A nanobody against an actinomycete NmrA-like domain-containing protein

Target sequence: MRLPYPEAQNAPVHEKDMAALAVTALTEPGHSHQAYTVHGSESLTLRRQVEHIGEALGRPIRVETVSVEQAREEFAEKAPSNVAEALLRMWAAADGVPAPVSVIVDRITGRPAHTFAQWAADHADDFR

Starting nanobody sequence: DVQLVESGGGLVQPGGSLRLSCAYSGSTFSIFSIDWYRQAPGKERELVAGILVGGIDLADSTNYADSVKGRFTISRDSAKNTVYLQMNSLKPEDTAVYYCNAWDVRSVFFRTYWGQGTQVTVSS

Structure prediction before any mutation:
């Protein structure tokens, strides 16, 4: 895997947790019409996210750092320029900076948020 | 997975207007952009307009092909998971099959989905 900012961090949220929050907001008093800003429970580098996916596949994925210009060229083959530039900007801003995290999933649903490792296992077939 | 359904195509006279809709459904949480492409007979598929629907600081950013700028407007209704393409001042050169395309960004991996297309015909 070739990345321009492997040390960029975000706090991914599992779609099952988003679904559980949505169900809770629709069915329980005091949650109707509330706007929730949702972050995952753990800040992970993109490198660590790739490592979790490799573990779920049963084979390590090597992360190679590339220049921003090399990444832009490679993205131009895959995605429209607006998508590519937006991702590069978001990753540059997150490089070396812990992402905001939240316990909102645990608080609202009464259960721990799903981990990124669980997400990687759930979606392993997407990466084969 | 993500499903995309286009609607709103049809036959219109030059100078007329149409509004295309792209409804997206399924596992849409990580959809990053919705884009309209078009393909005229014998031509390559080309980007017409795009809108970012993901990315906290970049949401609702739009882009347009030069040939449609000032005539077409892309917008979204996030409550309906629908993106619109308002097409004004239509010309015969706008005749094509119009496709909705979604970019799904999960971690560092990209996945794209296409609709089946809707025909737009601009003719006297």
């Amino acid at each position: 895997m070739r990345l321009p900012y492997p040390e960029a961090q975000n706090a991914p949220v599992h779609e099952k947790d988003m679904a559980a929050l949505a169900v809770t907001a629709l069915t329980e008093p005091g949650h109707s019409h509330q706007a929730y800003t949702v972050h995952g429970s753990e800040s992970l580098t993109l490198r660590r996210q790739v490592e979790h996916i490799g573990e779920a596949l049963g084979r390590p994925i090597r992360v190679e750092t590339v220049s921003v210009e090399q990444a832009r060229e490679e993205f131009a083959e895959k995605a429209p320029s607006n998508v590519a530039e937006a991702l590069l900007r978001m990753w540059a801003a997150a490089d070396g900076v812990p992402a905001p995290v939240s316990v909102i999933v645990d608080r609202i649903t009464g259960r721990p948020a799903h981990t990124f490792a669980q997400w990687a296992a759930d979606h392993a077939d997407d990466f084969r | 997975d993500v499903q995309l359904v286009e609607s709103g195509g049809g036959l219109v006279q030059p100078g007329g207007s149409l509004r295309l809709s792209c409804a997206y459904s399924g596992s849409t949480f990580s959809i990053f952009s919705i884009d309209w492409y078009r393909q005229a007979p014998g031509k390559e598929r080309e980007l017409v307009a795009g809108i970012l629907v993901g990315g906290i600081d970049l949401a609702d950013s739009t882009n347009y092909a030069d040939s449609v700028k000032g005539r077409f407007t892309i917008s979204r209704d996030s409550a309906k998971n629908t993106v619109y393409l308002q097409m004004n001042s239509l010309k015969p050169e706008d005749t094509a099959v119009y496709y909705c395309n979604a970019w799904d960004v999960r971690s560092v991996f990209f996945r794209t989905y296409w609709g089946q297309g809707t025909q737009v015909t601009v003719s006297s």

The site on this NmrA-like protein was mostly helical. Target residues Phe75, Val83, Ala86, Leu87, Met90 and Trp91 offered a hydrophobic surface, while Met1, Leu46, Ile53, Trp119 and Phe127 offered another, with acidic Asp126 alongside. The binder's third complementarity-determining loop, CDR3, reached both, and CDR1 and CDR2 added contacts around target Ala86 and Met90. All structures and outcomes here were model predictions, and experiments might show otherwise.

The first mutant changed phenylalanine 29 to leucine, leucine 52 to phenylalanine, leucine 58 to isoleucine and phenylalanine 110 to methionine. On the target, position 29 had touched Met18, 58 Ala86 and Met90, and 110 Phe75 and Leu87, while 52 had grazed Asn82, Val83 and Ala86. The mutant was predicted to bind worse than the start. Binder Phe52 reached target Ala86 and Met90, but the pose shifted and binder Phe32 lost most of its packing, possibly through crowding.

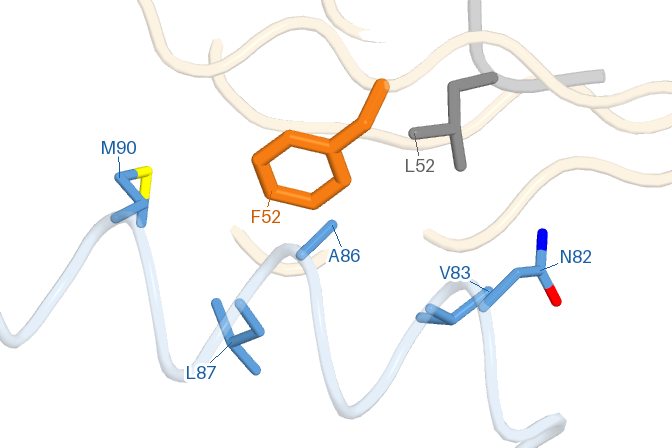
Leucine 52 to phenylalanine near target Ala86 and Met90, with the old side chain gray, the new orange and target residues blue. In every panel, a dashed line is a polar contact in that particular model; a bond that most other predictions lack is treated as absent in the text.

Next came leucine 58 to arginine, phenylalanine 109 to tryptophan, phenylalanine 110 to leucine and arginine 111 to lysine. In CDR3, Phe109 had rested against target Met1, Ile53 and Phe127, and Arg111 had brushed target Asp126. The set was predicted to be neutral. Binder Trp109 kept the same partners, while Arg58 disengaged and Leu110 held only target Leu87, suggesting that some packing was dispensable.

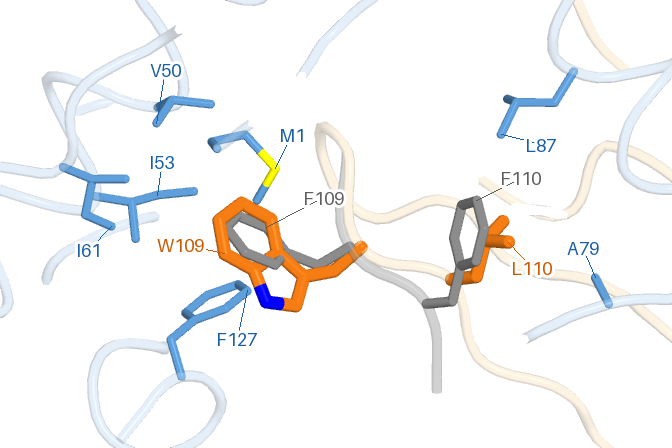
Phenylalanine 109 to tryptophan and phenylalanine 110 to leucine, with target Met1, Ile53, Leu87 and Phe127.

The third mutant combined aspartate 35 to tyrosine, leucine 52 to methionine, leucine 58 to serine and tryptophan 103 to phenylalanine. Binder Asp35 had skimmed target Pro80 and Asn82, and Trp103 had covered target Lys78, Ala79, Pro80 and Val83. By the model, it was about as likely to bind as the start. Binder Tyr35 hydrogen-bonded to target Asn82, perhaps offsetting the smaller ring's loss of Lys78 and Pro80.

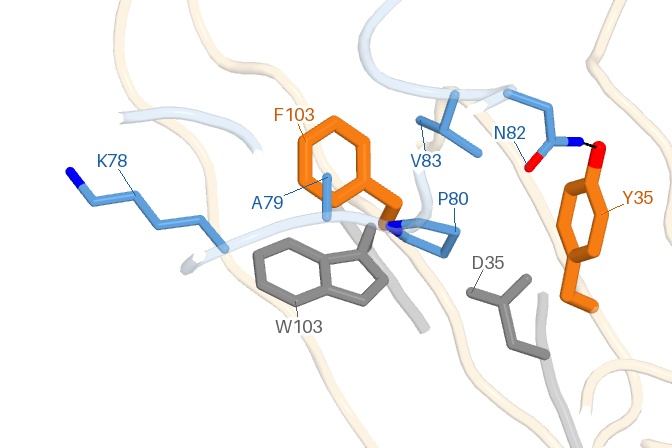
Tryptophan 103 to phenylalanine and aspartate 35 to tyrosine, with target Ala79, Asn82 and Val83.

Serine 33 to alanine, at a CDR1 position grazing target Val83, accompanied tryptophan 103 to tyrosine and phenylalanines 109 and 110 to aspartate, replacing rings that had engaged both hydrophobic surfaces. This mutant was a far poorer predicted binder and could not be placed reliably. Burying two carboxylates among nonpolar side chains was a plausible cause.

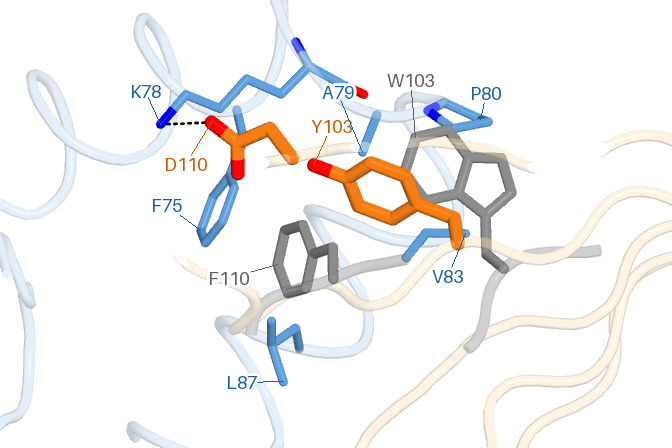
Tryptophan 103 to tyrosine and phenylalanine 110 to aspartate, with target Phe75, Val83 and Leu87.

The fifth mutant changed leucine 58, which had touched target Ala86 and Met90, and phenylalanine 109 both to histidine. Predicted binding stayed about level. Binder His58 made no lasting contact and His109 retained only target Phe127, though new packing of binder Ile56 on target Met90 may have compensated.

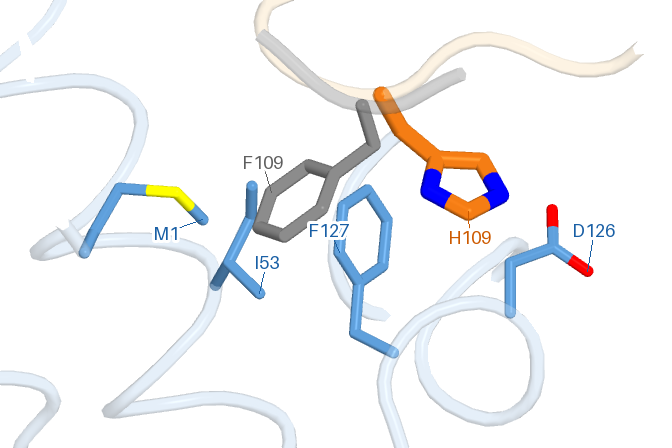
Phenylalanine 109 to histidine, with target Met1, Ile53 and Phe127.

Glycine 55 to proline, valine 108 to leucine, phenylalanine 109 to proline and arginine 111 to glycine followed. Binder Gly55 had brushed target Met90, and Val108 had nestled among target Met1, Leu3, Leu46 and Trp91. The mutant greatly underperformed the start in silico, with no dependable pose. Proline restricts a backbone and glycine loosens it, so the loops may have lost their shape.

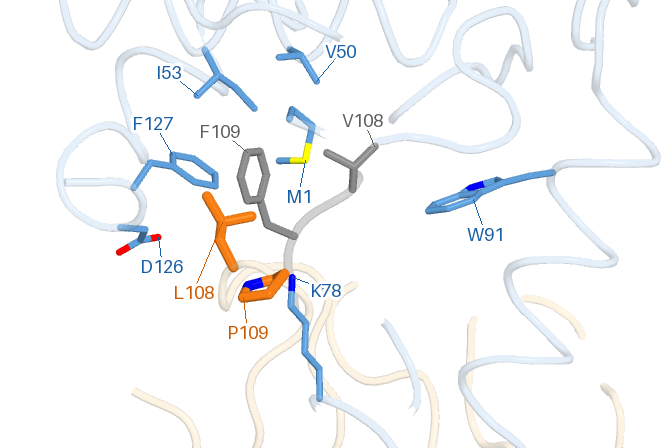
Valine 108 to leucine and phenylalanine 109 to proline, laid onto the earlier pose near target Met1, Trp91 and Phe127.

The seventh mutant paired leucine 52 to isoleucine, at a marginal CDR2 contact, with phenylalanine 109 to arginine, removing the ring from target Met1, Ile53 and Phe127. It was predicted to bind better and became the running best, carrying both edits forward. Binder Ile52 packed against target Ala86, and Arg109 lay against target Phe127 while forming a salt bridge with Asp126. Binder Arg106 now paired with target Glu15. Better charge matching probably contributed, although neither edit was tested alone.

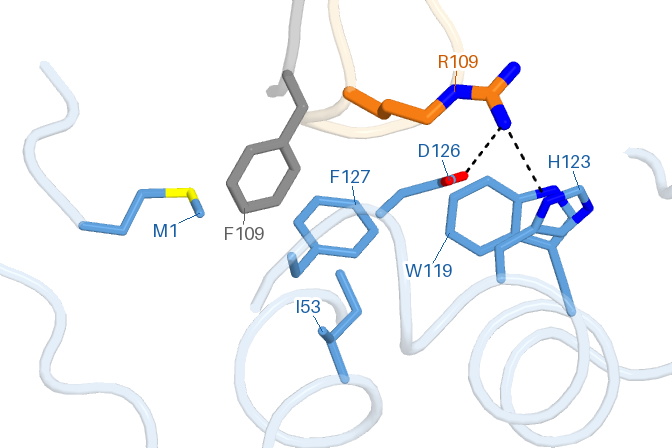
Phenylalanine 109 to arginine, with target His123, Asp126 and Phe127.

In CDR2, glycine 50 to serine was tried with leucine 58 to alanine. The glycine had scarcely reached target Asn82, and the leucine now had no stable partner. The pair was predicted to be neutral. Binder Ser50 gained a hydrogen bond to target Asn82 as binder Asp35 lost one, apparently an even exchange.

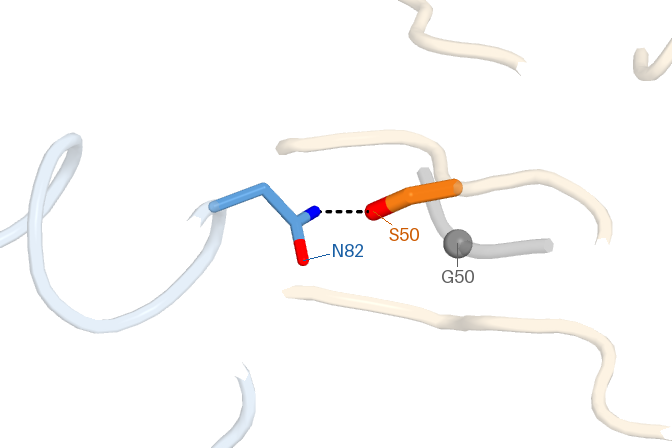
Glycine 50 to serine, with target Asn82.

The ninth mutant changed tryptophan 103 to isoleucine and arginine 106 to lysine. The tryptophan had lain around target Ala79, and the arginine had engaged target Glu15 and Trp119. By the model, it was far less likely to bind than the running best. Position 103 lost target Lys78, 106 lost Glu15, and binder Arg109 and Arg111 lost their salt bridges to target Asp126, suggesting a disturbance across CDR3.

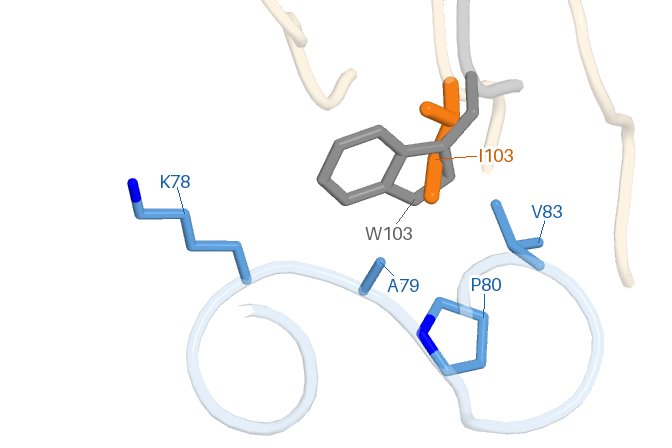
Tryptophan 103 to isoleucine, with target Lys78, Ala79, Pro80 and Val83.

Arginine 106 to methionine and arginine 111 to proline replaced the partners of target Glu15 and Asp126, respectively. Together they were predicted to be strongly deleterious, and no trustworthy pose emerged. Lost charge pairing, a backbone constrained by proline, or both could have been responsible.

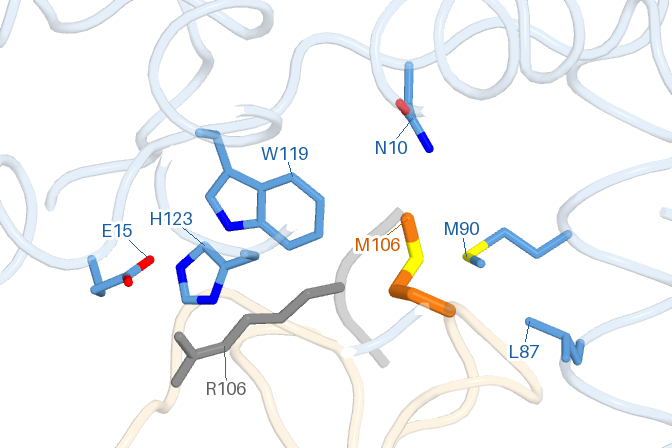
Arginine 106 to methionine, laid onto the earlier pose near target Glu15 and Trp119.

The eleventh mutant returned isoleucine 52, which had touched target Ala86, to leucine and changed the unengaged leucine 58 to phenylalanine. It was predicted to bind far worse. Binder Leu52 still met target Ala86, Phe58 grazed target Ala86 and Met90, and Val108 lost target Phe127. These small differences did not explain so large a decline.

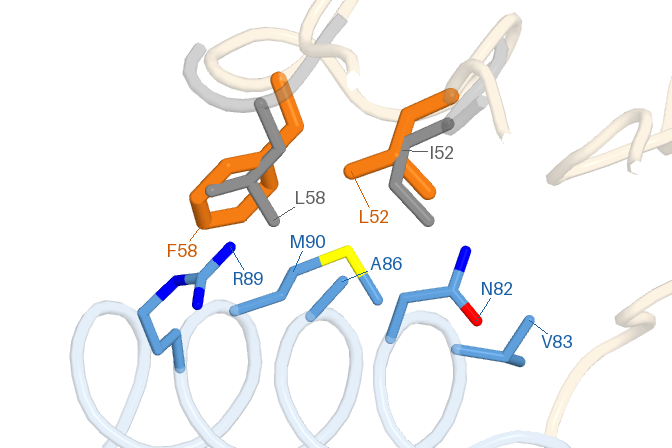
Isoleucine 52 to leucine and leucine 58 to phenylalanine, with target Ala86 and Met90.

Isoleucine 52 to leucine was then paired with phenylalanine 110 to tryptophan, where the old ring had touched target Leu87 and Trp91. The result was a poorer predicted binder. Binder Trp110 exchanged target Trp91 for Phe75, and Asp35 lost its hydrogen bond to target Asn82. The larger ring may have fitted less well, but its effect was not isolated.

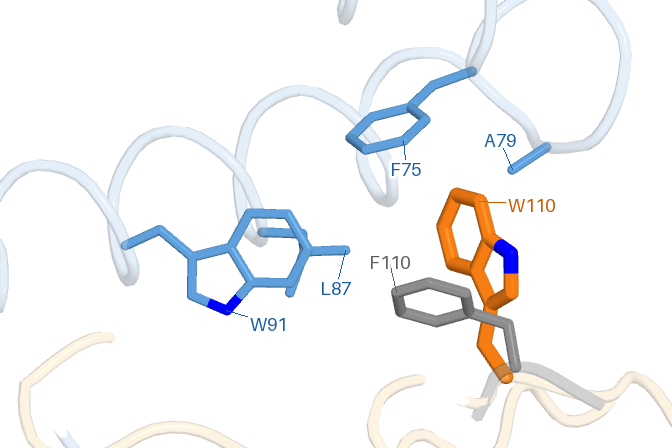
Phenylalanine 110 to tryptophan, with target Phe75, Leu87 and Trp91.

The thirteenth mutant changed phenylalanines 29 and 32 to tyrosine, leucine 58 to serine and arginine 109 to tyrosine. In CDR1, Phe29 had touched target Glu15 and Met18, and Phe32 had covered target Val83, Ala86, Leu87 and Met90. It underperformed the running best by a wide margin in silico. The CDR1 tyrosines lost target Met18 and Met90, and Tyr109 regained target Met1 and Ile53 at the expense of its salt bridge. Either loss may have mattered.

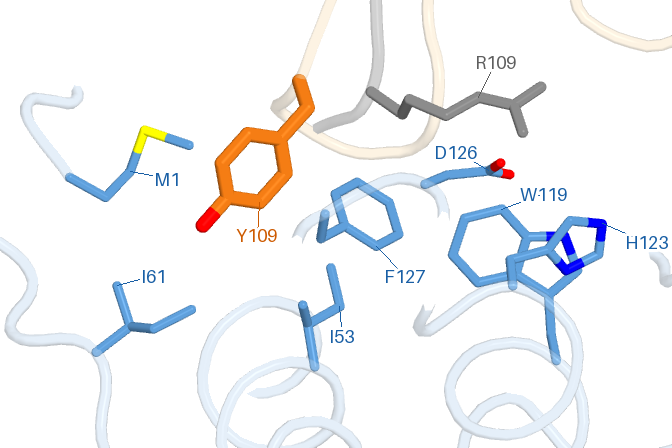
Arginine 109 to tyrosine, with target Met1, Ile53, Asp126 and Phe127.

Phenylalanine 29 to asparagine came with serine 107 to leucine. The serine had hydrogen-bonded to target Gln49 and touched Phe116 and Trp119. This mutant roughly matched the running best in silico and was not kept. In a shifted pose, binder Asn29 hydrogen-bonded to the backbone of target Val13, and Leu107 packed against target Met1, Leu46, Gln49 and Val50, seemingly balancing the contacts lost.

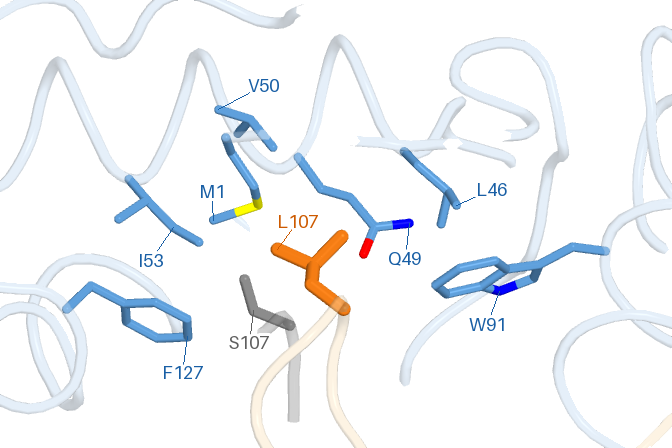
Serine 107 to leucine near target Leu46, Gln49 and Val50, with the old binder laid onto the new pose.

The fifteenth mutant changed phenylalanine 32 to tyrosine, on the target's Val83 helix, and arginine 109 to lysine, at the salt bridge to target Asp126. It was much less likely to bind, by the model. Both new residues hydrogen-bonded to the target backbone, but the pose moved and that salt bridge disappeared. Lysine perhaps could not reproduce arginine's geometry, or the added hydroxyl displaced the binder.

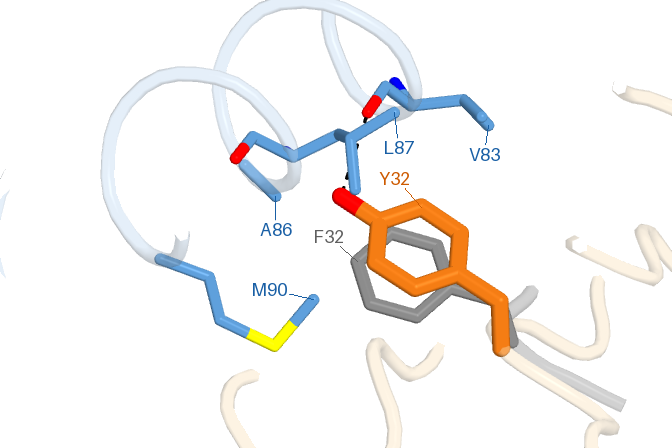
Phenylalanine 32 to tyrosine, with target Val83, Ala86, Leu87 and Met90.

Another mutant combined isoleucine 52 to leucine, tryptophan 103 to phenylalanine, arginine 106 to phenylalanine and phenylalanine 110 to tyrosine. The old residues' target partners had included Ala86, Pro80, Glu15 and Leu87, respectively. The set was predicted to be beneficial and was carried forward as the running best. Binder Phe106 traded a salt bridge for packing against target Pro12 and Val13, keeping Trp119. Binder Phe103 and Tyr110 both reached target Phe75, and Leu52 met target Val83. Broader aromatic packing was a likely reason, though no single edit could be credited.

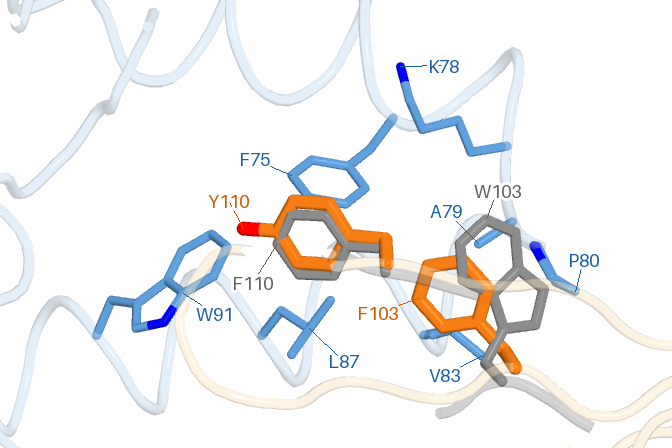
Tryptophan 103 to phenylalanine and phenylalanine 110 to tyrosine, with target Phe75, Lys78 and Trp91.

Valine 105 to tyrosine, at a contact with target Leu87, was tried with three reversions: leucine 52 to isoleucine, phenylalanine 103 to tryptophan and tyrosine 110 to phenylalanine. The mutant was predicted to bind worse. Binder Tyr105 added packing and a hydrogen bond to target Trp91, but Trp103 lost target Phe75 and Val83, and Phe110 lost target Trp91. The bulkier rings may have competed for space.

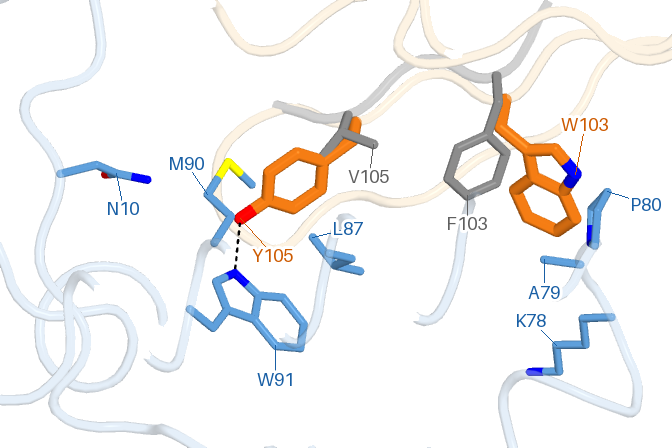
Phenylalanine 103 to tryptophan and valine 105 to tyrosine, with target Lys78, Leu87, Met90 and Trp91.

The overall best was the sixteenth mutant, a far better predicted binder than the start, with a confidently modelled interface. Its net changes, all in CDR3, were Phe103, Phe106, Arg109 and Tyr110.

Final sequence: DVQLVESGGGLVQPGGSLRLSCAYSGSTFSIFSIDWYRQAPGKERELVAGILVGGIDLADSTNYADSVKGRFTISRDSAKNTVYLQMNSLKPEDTAVYYCNAFDVFSVRYRTYWGQGTQVTVSS

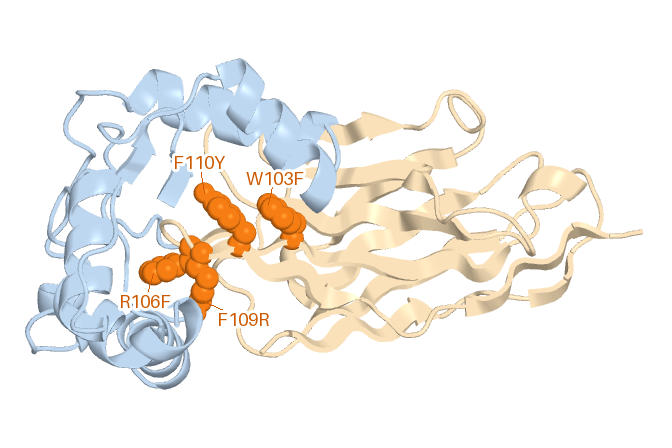
The whole final complex, with the target pale blue, the binder pale orange and side chains that differ from the start as orange spheres.

The predictions favored a CDR3 combining moderately sized rings with well-placed charge. Phenylalanine at 103 and tyrosine at 110 suited the surface around target Phe75, phenylalanine at 106 suited target Pro12, Val13 and Trp119, and arginines at 109 and 111 paired with target Asp126. Binder Val108 supplied compact hydrophobic packing near target Leu46, and Phe32 covered the target helix from Val83 to Met90. Position 58 accepted several small or polar residues.

Since edits always came in groups, the cautions were less certain. The predictions disfavored combinations that put aspartate or proline at binder positions 109 to 111, tyrosine at 32, phenylalanine at 52 or 58, or lysine in place of arginine at 106 or 109.